Sequence changes at a modelled antibody interface on a bacterial ABM domain-containing protein

The surface covered by the binder is a mixed one: a loop rich in polar and aromatic side chains, flanked by parts of two helices and the edges of several strands. Exposed phenylalanines lie close to arginines, a lysine and a few acids, so both ring stacking and charge pairing are possible. The target is an ABM domain-containing protein from bacteria, and the binder is an antibody Fv made of a heavy chain (H:) and a light chain (L:). All structures and all effects on binding described here were computed by a structure prediction model; none was measured in a laboratory.

Target sequence: MKWLEVIKLRSAGKDSPLLEELLLSIDKFNQRGLVEMKTFHHSALESDWSIHLHWESERPQQNGSSFGLRLAQAFKEFGLVDHSIWIEEEK

Starting binder, heavy and light variable domains: VH: QVHLQQSGAELMKPGASVKISCKATGYPIIYDDMEWVKQRPGHGLEWLGEINPYMGDTHYNEKFKGKATFTTDTSSNTAYMQLSSLTSEDSAVYYCSRLDDRKGDDYWGQGTSVTVSS VL: DIVMTQATPSIPVTPGESVSISCRSNKSPPPSSYYNFFYWFLQRPGQSPRLLIFRVSERHSGVPDRFSGSGSGTAFTLRISRVEAADVGIYFCLQAYDLPLTFGAGTKLELK

Structure prediction before any mutation:
Amino acid sequence: MKWLEVIKLRSAGKDSPLLEELLLSIDKFNQRGLVEMKTFHHSALESDWSIHLHWESERPQQNGSSFGLRLAQAFKEFGLVDHSIWIEEEK
Amino acid sequence: QVHLQQSGAELMKPGASVKISCKATGYPIIYDDMEWVKQRPGHGLEWLGEINPYMGDTHYNEKFKGKATFTTDTSSNTAYMQLSSLTSEDSAVYYCSRLDDRKGDDYWGQGTSVTVSS
Amino acid sequence: DIVMTQATPSIPVTPGESVSISCRSNKSPPPSSYYNFFYWFLQRPGQSPRLLIFRVSERHSGVPDRFSGSGSGTAFTLRISRVEAADVGIYFCLQAYDLPLTFGAGTKLELK
Repeated sequence: MKWLEVIKLRSAGKDSPLLEELLLSIDKFNQRGLVEMKTFHHSALESDWSIHLHWESERPQQNGSSFGLRLAQAFKEFGLVDHSIWIEEEK
Repeated sequence: QVHLQQSGAELMKPGASVKISCKATGYPIIYDDMEWVKQRPGHGLEWLGEINPYMGDTHYNEKFKGKATFTTDTSSNTAYMQLSSLTSEDSAVYYCSRLDDRKGDDYWGQGTSVTVSS
Repeated sequence: DIVMTQATPSIPVTPGESVSISCRSNKSPPPSSYYNFFYWFLQRPGQSPRLLIFRVSERHSGVPDRFSGSGSGTAFTLRISRVEAADVGIYFCLQAYDLPLTFGAGTKLELK
């Protein structure tokens, strides 16, 4: 089945080479069932990012994939994180 | 530019253990699963299992559970497979492989021949 | 475990011929994982396997369009038009939609 995992970050102004490296490298990771990743910056707020993980797999048992939970935890080092799961609405 | 370089051929005695290395260049191994595959003449290709270097997860084929052990060293960008309690049935060519299904890429090591003498 | 069967172990061909190689699974894959994880590989003598087709029908970069993959459910086919001498080797199918990953036994393509 198809589902979307969204990680939103509002950085606490503690930008670092580590955060920038993580944001630039996310789409290089490959995980079983992960079809596509997209990273967005907010159109107006320089501190805000949205990472979309597009999955084609079984629904997660928790509020995120193991990979997404690990990424969200890594982003918490840099600011406020919101992490959510979205199920495609059928016609 | 991605290349997987495996360690050289091994001649082993029954009951011994061997550790095969697979050094990656051209990409950090943390980005993808590393697959391990066994090939014997007349037996085709058998999947031994995989390791995700970023997550640390392993998945072993039940047929080879306890036979093969996977580890990685991310600082040297190298994956390892140890084969234990060697028998003649372990005589084979062993490959490490990366399959990138999103980009439609694959990379295979050159293979490591393990020969277990009787 | 999913068993991938390549019923034909060897196919003799003349250069310029077209050939089809079949692969069949003994179980239908889970729907959500099926479409991403079916592959064809070629192994030439003395070489490692190399990818030809991924996701049932998508060609790996640099693979000529005379190679095509198709299939659904439990039945999969690799078609090779205008076979060349360089196409000689063993063709393996692989399913990666369920663990353990399993290969077909291979189909050897050889010149008559």

Residues are numbered sequentially along each chain, not by an antibody scheme. Binder residues carry a chain prefix; target residues carry none. In the starting model, H:Tyr31 and H:Tyr54 lay against Phe29, and H:Tyr54 also reached Phe67 and Arg70. H:Glu50 formed a salt bridge with Arg32, H:Asn52 hydrogen-bonded to Gln31, and H:Arg102 hydrogen-bonded to the backbone of Asp27 and Phe29. The light chain sat at the edge, near Met1 and Glu56. Each candidate below was compared with the working design, meaning the best design up to that point.

The first candidate carried two swaps in CDR-H1, H:D32N and H:D33L. H:Asp32 hydrogen-bonded to Asn30 and lay against it, while H:Asp33 only grazed Arg32. Predicted binding was improved, and both swaps entered the working design. H:Asn32 kept its predecessor's contacts, and H:Leu33 now rested on Gln31. H:Arg102 gained a salt bridge with Asp27, L:Ser33 a hydrogen bond to Glu56, and L:Phe37 a contact with Val35. The extra apolar surface of leucine may have helped, but the two swaps cannot be separated.

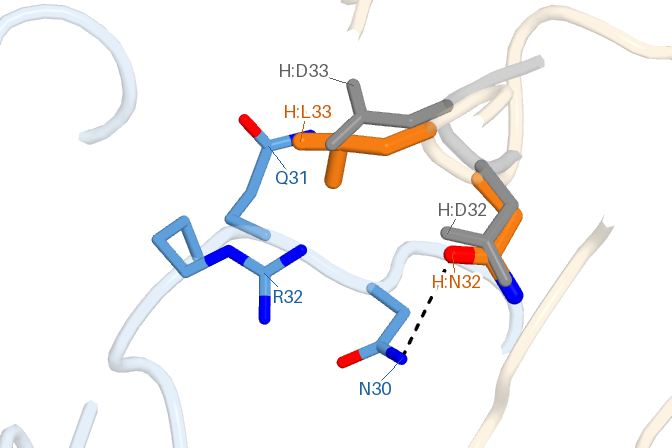
H:D32N and H:D33L near target residues Asn30, Gln31 and Arg32, with the old side chains in gray, the new ones in orange and the target in blue. Throughout, dashed lines are the polar contacts of just the one model drawn; the text counts only contacts that most of the models share.

The next candidate combined H:Y31Q with H:Y54F. H:Tyr31 lay over Lys28 and Phe29 and shared a backbone-to-backbone hydrogen bond with Asn30; H:Tyr54 covered Phe29, Phe67 and Arg70. The pair underperformed the working design in silico, and neither swap was kept. H:Phe54 retained every listed contact of the tyrosine, whereas H:Gln31 no longer reached Phe29. Loss of an aromatic ring at position 31 is a plausible cause, though the loss of the hydroxyl at position 54 cannot be excluded.

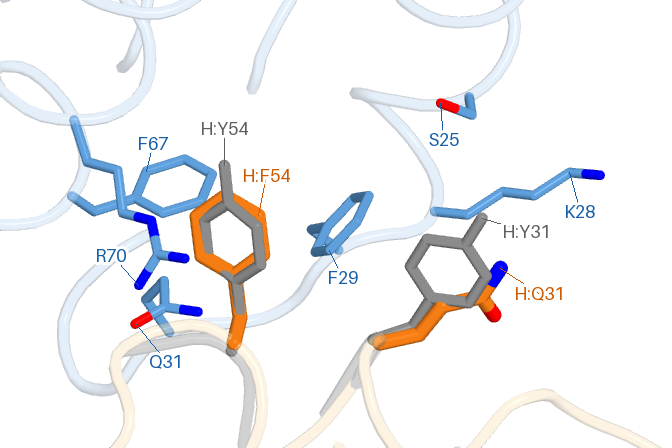
H:Y54F and H:Y31Q, shown with target residues Phe29, Lys28, Phe67 and Arg70.

Position 54 was changed again in a candidate pairing H:Y54R with L:S32F. The tyrosine had its contacts with Phe29, Phe67 and Arg70, while L:Ser32, in CDR-L1, made only slight contact with Met1 and Lys2. Predicted binding was much weaker, and the working design stood. The model gave no trustworthy placement for the complex, so there are no new contacts to read. An arginine at position 54 would bring positive charge towards Arg70, which probably hurt, but the share due to L:Phe32 is unknown.

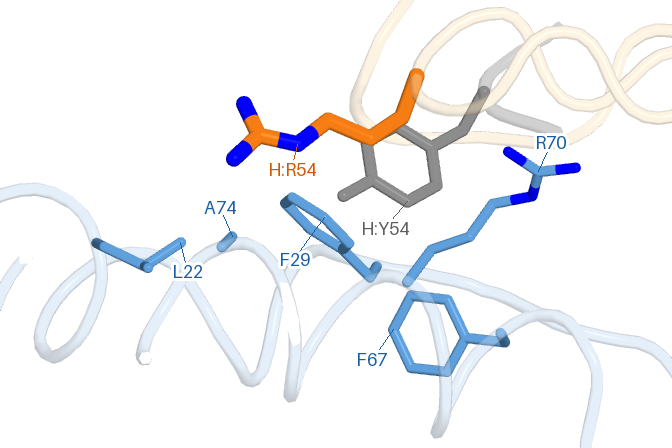
H:Y54R, shown with target residues Phe29, Phe67 and Arg70.

Another candidate joined H:N52Q to L:S33I. H:Asn52, in CDR-H2, hydrogen-bonded to Gln31, and L:Ser33 did so to Glu56. In silico this candidate fell far below the working design, which was left unchanged. Again the binder could not be placed reliably. Glutamine keeps the amide of asparagine but is longer, and isoleucine is bulkier and apolar beside an acid; either misfit might be responsible.

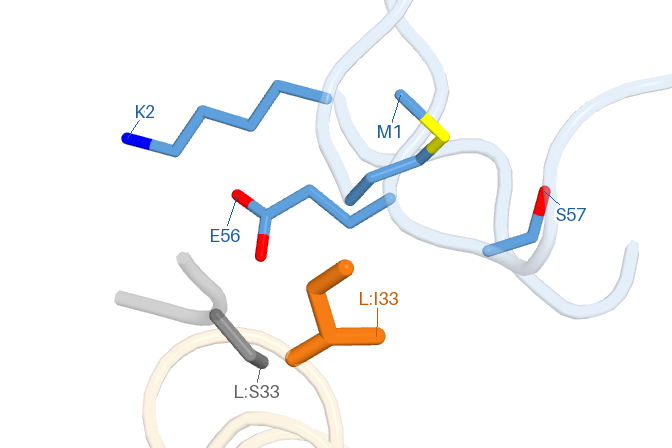
L:S33I, shown with target residues Met1, Lys2, Glu56 and Ser57.

L:S32T was then tried alone, at the serine that made only light contact with Met1 and Lys2. Predicted binding was essentially unchanged, and the swap was not carried forward. L:Thr32 rested on Glu58 and paired with it backbone to backbone; L:Pro31 did likewise with Met1, and L:Tyr34 moved against Ser57. The hydrogen bond from L:Ser33 to Glu56 disappeared. These gains and this loss may have offset one another.

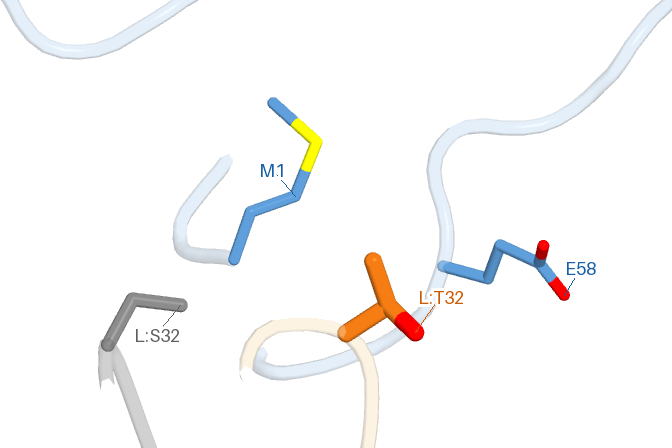
L:S32T with the old binder laid onto the new pose, shown with target residues Met1 and Glu58.

H:R102I replaced a CDR-H3 arginine that hydrogen-bonded to the backbone of Asp27 and Phe29, formed a salt bridge with Asp27 and lay against Val35. Predicted binding was reduced, and the arginine stayed. H:Ile102 found apolar company in Leu34 and Val35 and also touched Asn30, while the hydrogen bond from L:Ser33 to Glu56 was lost. An uncharged side chain cannot pair with Asp27, and the added apolar contact apparently did not make up for that.

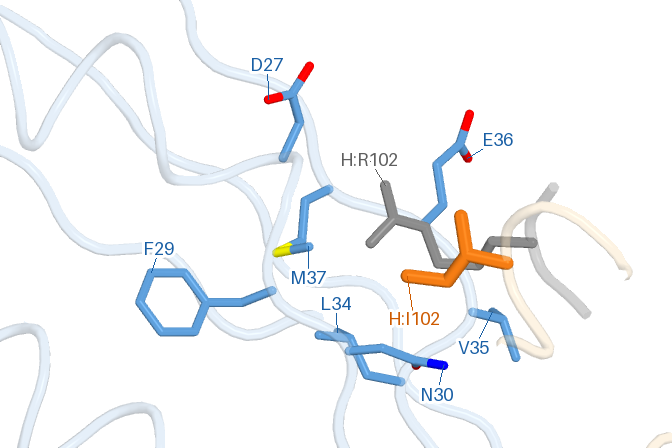
H:R102I, shown with target residues Asp27, Phe29, Leu34 and Val35.

Two CDR-L1 swaps, L:S33H and L:F37N, came together in the following candidate. L:Ser33 hydrogen-bonded to Glu56, and L:Phe37 lay against Val35 and Glu56. Predicted binding was about the same, so the working design was retained. L:His33 only skimmed Glu56 and Ser57, and L:Asn37 had no lasting contact with the target. The model seems to assign little weight to these light-chain contacts.

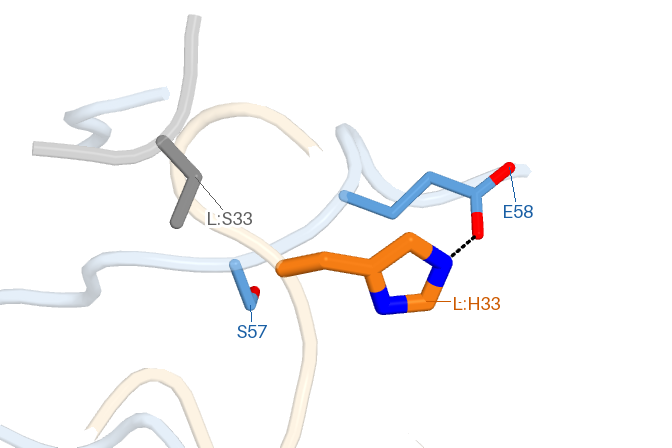
L:S33H with the old binder laid onto the new pose, shown with target residues Ser57 and Glu58.

The candidate with H:Y31R and L:S32G altered the tyrosine over Lys28 and Phe29 together with the lightly placed L:Ser32. It was predicted to bind far more weakly, and nothing was carried forward. No dependable arrangement of the complex emerged. Arginine would set a positive charge near Lys28, a likely source of repulsion, although the glycine may have contributed.

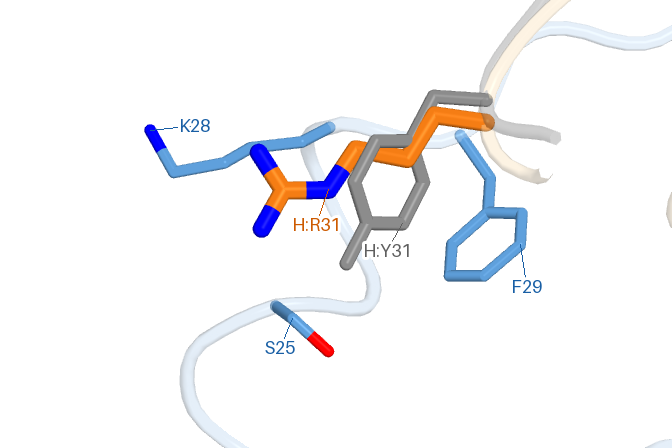
H:Y31R, shown with target residues Ser25, Lys28 and Phe29.

In CDR-H3, H:D100W and H:K103H were introduced together. H:Asp100 made slight contact with Asn30, and H:Lys103 with Asp27. Predicted binding was unchanged to any meaningful degree, and the working design remained in place. H:Trp100 lay against Arg32, joined there by L:Leu99, while H:His103 still made only marginal contact with Asp27. H:Asn32 lost its hydrogen bond to Asn30, which may have cancelled the benefit of the larger aromatic surface.

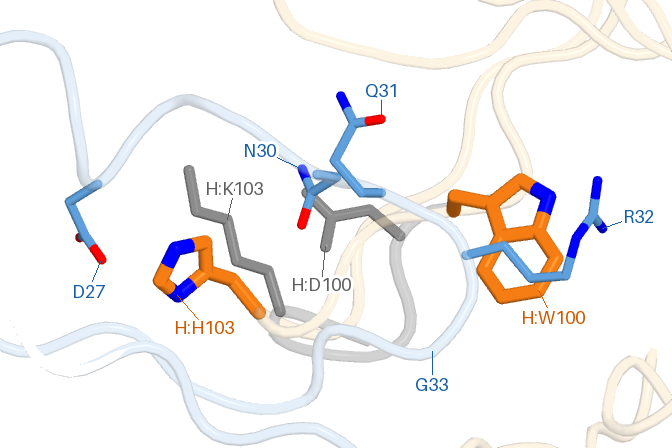
H:D100W and H:K103H, shown with target residues Asp27, Asn30 and Arg32.

The light chain was changed at two further positions, L:Y34W in CDR-L1 and L:A96T in CDR-L3. L:Tyr34 had no stable contact with the target, and L:Ala96 made only a faint one with Arg32. The candidate outperformed the working design in silico, and both swaps were adopted. Yet L:Trp34 still lacked a stable contact, L:Thr96 touched Arg32 as faintly as before, and the hydrogen bond from L:Ser33 to Glu56 was gone. The contacts do not explain the improvement.

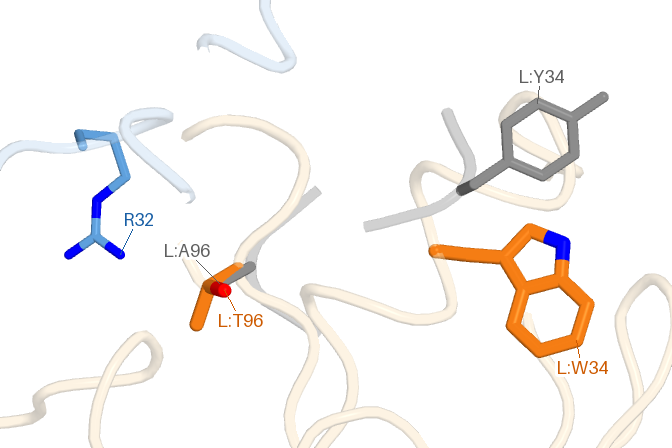
L:Y34W and L:A96T with the old binder laid onto the new pose, shown with target residue Arg32.

H:R102L was paired with L:S32F. In the updated working design, H:Arg102 kept its bonds to Asp27 and Phe29 and lay against Leu34, Val35 and Met37; L:Ser32 lightly met Lys2 and Glu56. Predicted binding was much reduced, and both swaps were dropped. H:Leu102 kept only Val35, and L:Phe32 settled on Met1. L:Thr96 gained a backbone hydrogen bond to Arg32, but L:Leu101 left that residue. Loss of the charge facing Asp27 probably mattered, with an uncertain share due to L:Phe32.

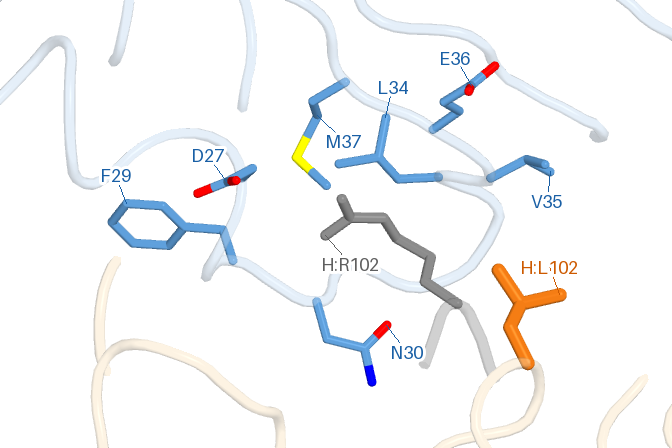
H:R102L, shown with target residues Asp27, Phe29, Leu34, Val35 and Met37.

H:Y31L and H:D100N formed the next pair. H:Tyr31 had its usual place over Lys28 and Phe29, and H:Asp100 now lay against Asn30. Predicted binding was weaker, and the working design was kept. Both new residues reproduced the listed contacts of the old ones, including the backbone pairing with Asn30, so the contacts themselves give no reason. Leucine does lack the aromatic ring of tyrosine, which may count beside Phe29.

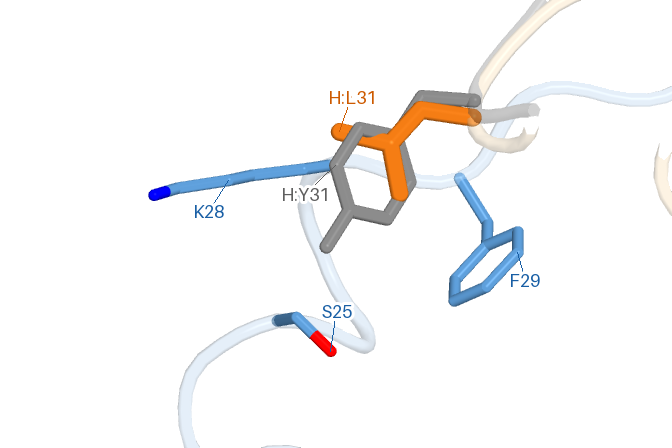
H:Y31L, shown with target residues Ser25, Lys28 and Phe29.

H:M55T was tested alone in CDR-H2, where the methionine lay across Ser66, Phe67 and Arg70. Predicted binding was stronger, and the threonine joined the working design. It held on to Ser66 and Phe67 but let go of Arg70, while H:Asp57 gained a hydrogen bond to Ser66. H:Arg102 lost its contact with Leu34, and L:Phe37 its contact with Val35. A smaller, more polar side chain may simply suit the surroundings of Ser66 better.

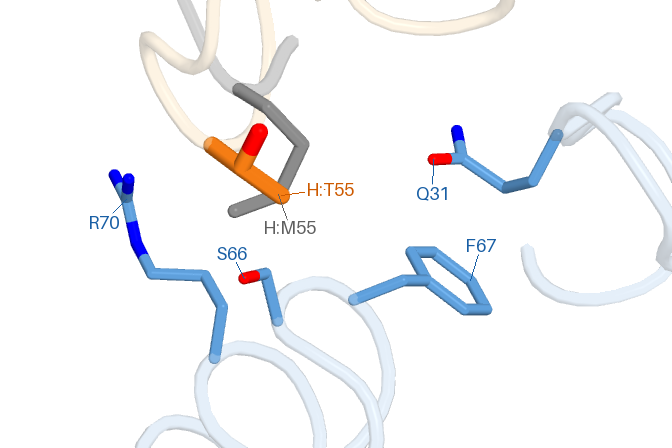
H:M55T, shown with target residues Ser66, Phe67 and Arg70.

L:S32D and L:F37L returned to CDR-L1, where L:Ser32 lightly met Lys2 and Glu56 and L:Phe37 grazed Glu56. Predicted binding was level with that of the working design, which was not altered. L:Asp32 made a backbone hydrogen bond to Lys2 but placed its negative charge near Glu56, and L:Leu37 had no lasting contact. L:Trp34 gained Val35, and L:Leu101 lost Arg32. Attraction to Lys2 and repulsion from Glu56 may have balanced.

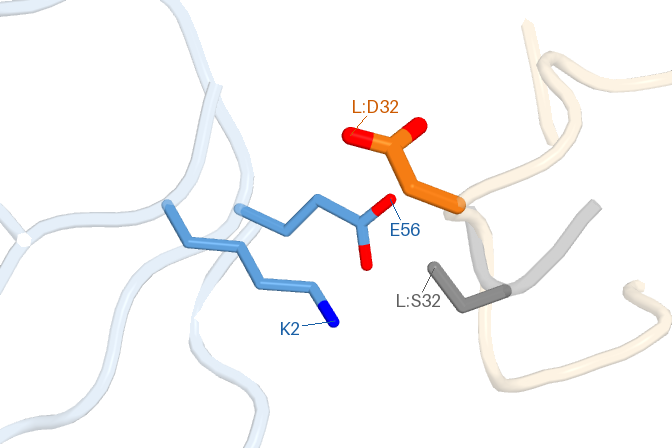
L:S32D, shown with target residues Lys2 and Glu56.

H:Y54I changed only the tyrosine that covered Phe29, Phe67 and Arg70 and made a backbone hydrogen bond to Arg70. The candidate underperformed in silico, and the tyrosine was retained. H:Ile54 kept the backbone bond and both phenylalanines but no longer lay against Arg70. H:Thr55 took up contact with Arg70, including a backbone hydrogen bond, and H:Ile30 touched Phe29, while H:Tyr31 lost Ser25. Isoleucine has no aromatic face to offer this cluster, a likely disadvantage.

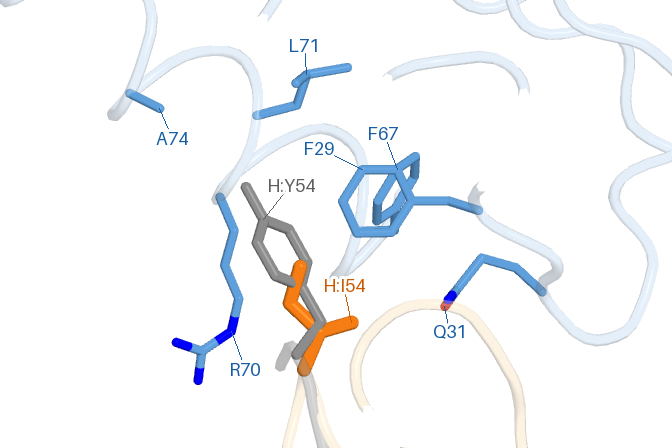
H:Y54I, shown with target residues Phe29, Phe67 and Arg70.

H:Y31H, also made alone, replaced the tyrosine that by then touched Ser25 as well as Lys28 and Phe29. Predicted binding was reduced, and the swap was rejected. H:His31 preserved Lys28, Phe29 and the backbone pairing with Asn30 but lost Ser25. L:Trp34 gained Val35 as L:Leu101 gave up Arg32. The smaller, more polar ring probably covers this patch less well.

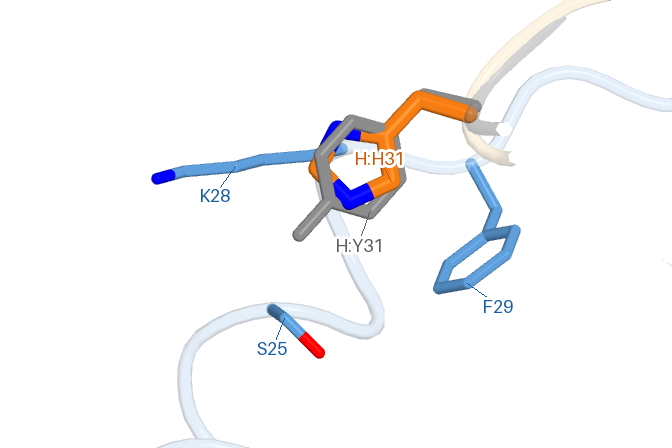
H:Y31H, shown with target residues Ser25, Lys28 and Phe29.

The best design overall was therefore the working design holding H:D32N, H:D33L, H:M55T, L:Y34W and L:A96T. Its predicted binding was far stronger than that of the starting binder, though the model was only moderately confident in the interface.

Best design, heavy and light variable domains: VH: QVHLQQSGAELMKPGASVKISCKATGYPIIYNLMEWVKQRPGHGLEWLGEINPYTGDTHYNEKFKGKATFTTDTSSNTAYMQLSSLTSEDSAVYYCSRLDDRKGDDYWGQGTSVTVSS VL: DIVMTQATPSIPVTPGESVSISCRSNKSPPPSSWYNFFYWFLQRPGQSPRLLIFRVSERHSGVPDRFSGSGSGTAFTLRISRVEAADVGIYFCLQTYDLPLTFGAGTKLELK

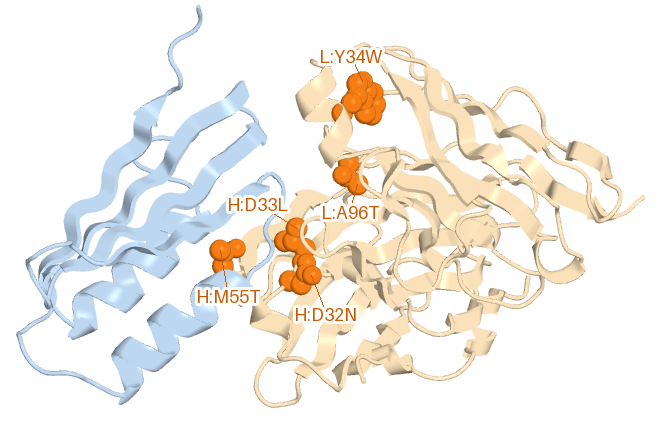
The whole final complex, with the target in pale blue, the binder in pale orange and the side chains that differ from the start as orange spheres.

Taken together, the predictions favor a binder that engages this target mainly through its heavy chain. Position H:31 wants tyrosine over Lys28 and Phe29: histidine alone was worse, and glutamine, leucine and arginine all appeared in weaker pairs. Position H:54 likewise favors tyrosine among Phe29, Phe67 and Arg70. Isoleucine alone was worse there, and arginine, with its like charge, belonged to a pair that fell sharply. Position H:102 needs a positive charge for Asp27, which apolar replacements cannot supply. At H:55, a small polar threonine is preferred to methionine near Ser66.

Other lessons are less certain. Asparagine at H:32 and leucine at H:33 were favored only as a pair, as were L:Trp34 and L:Thr96. H:Asn52 appears worth keeping for Gln31, though it was changed only alongside L:Ser33. H:Glu35 and H:Glu50 both form salt bridges with Arg32 in the final model, and an acid is the natural partner there, but neither was varied. The light-chain edge tolerated several swaps at L:32, L:33 and L:37, although phenylalanine or glycine at L:32 and isoleucine at L:33 occurred only in candidates that lost heavily. What the predictions advise against is extra positive charge beside Lys28 or Arg70, and giving up the aromatic or charged anchors of the heavy chain for plain apolar bulk.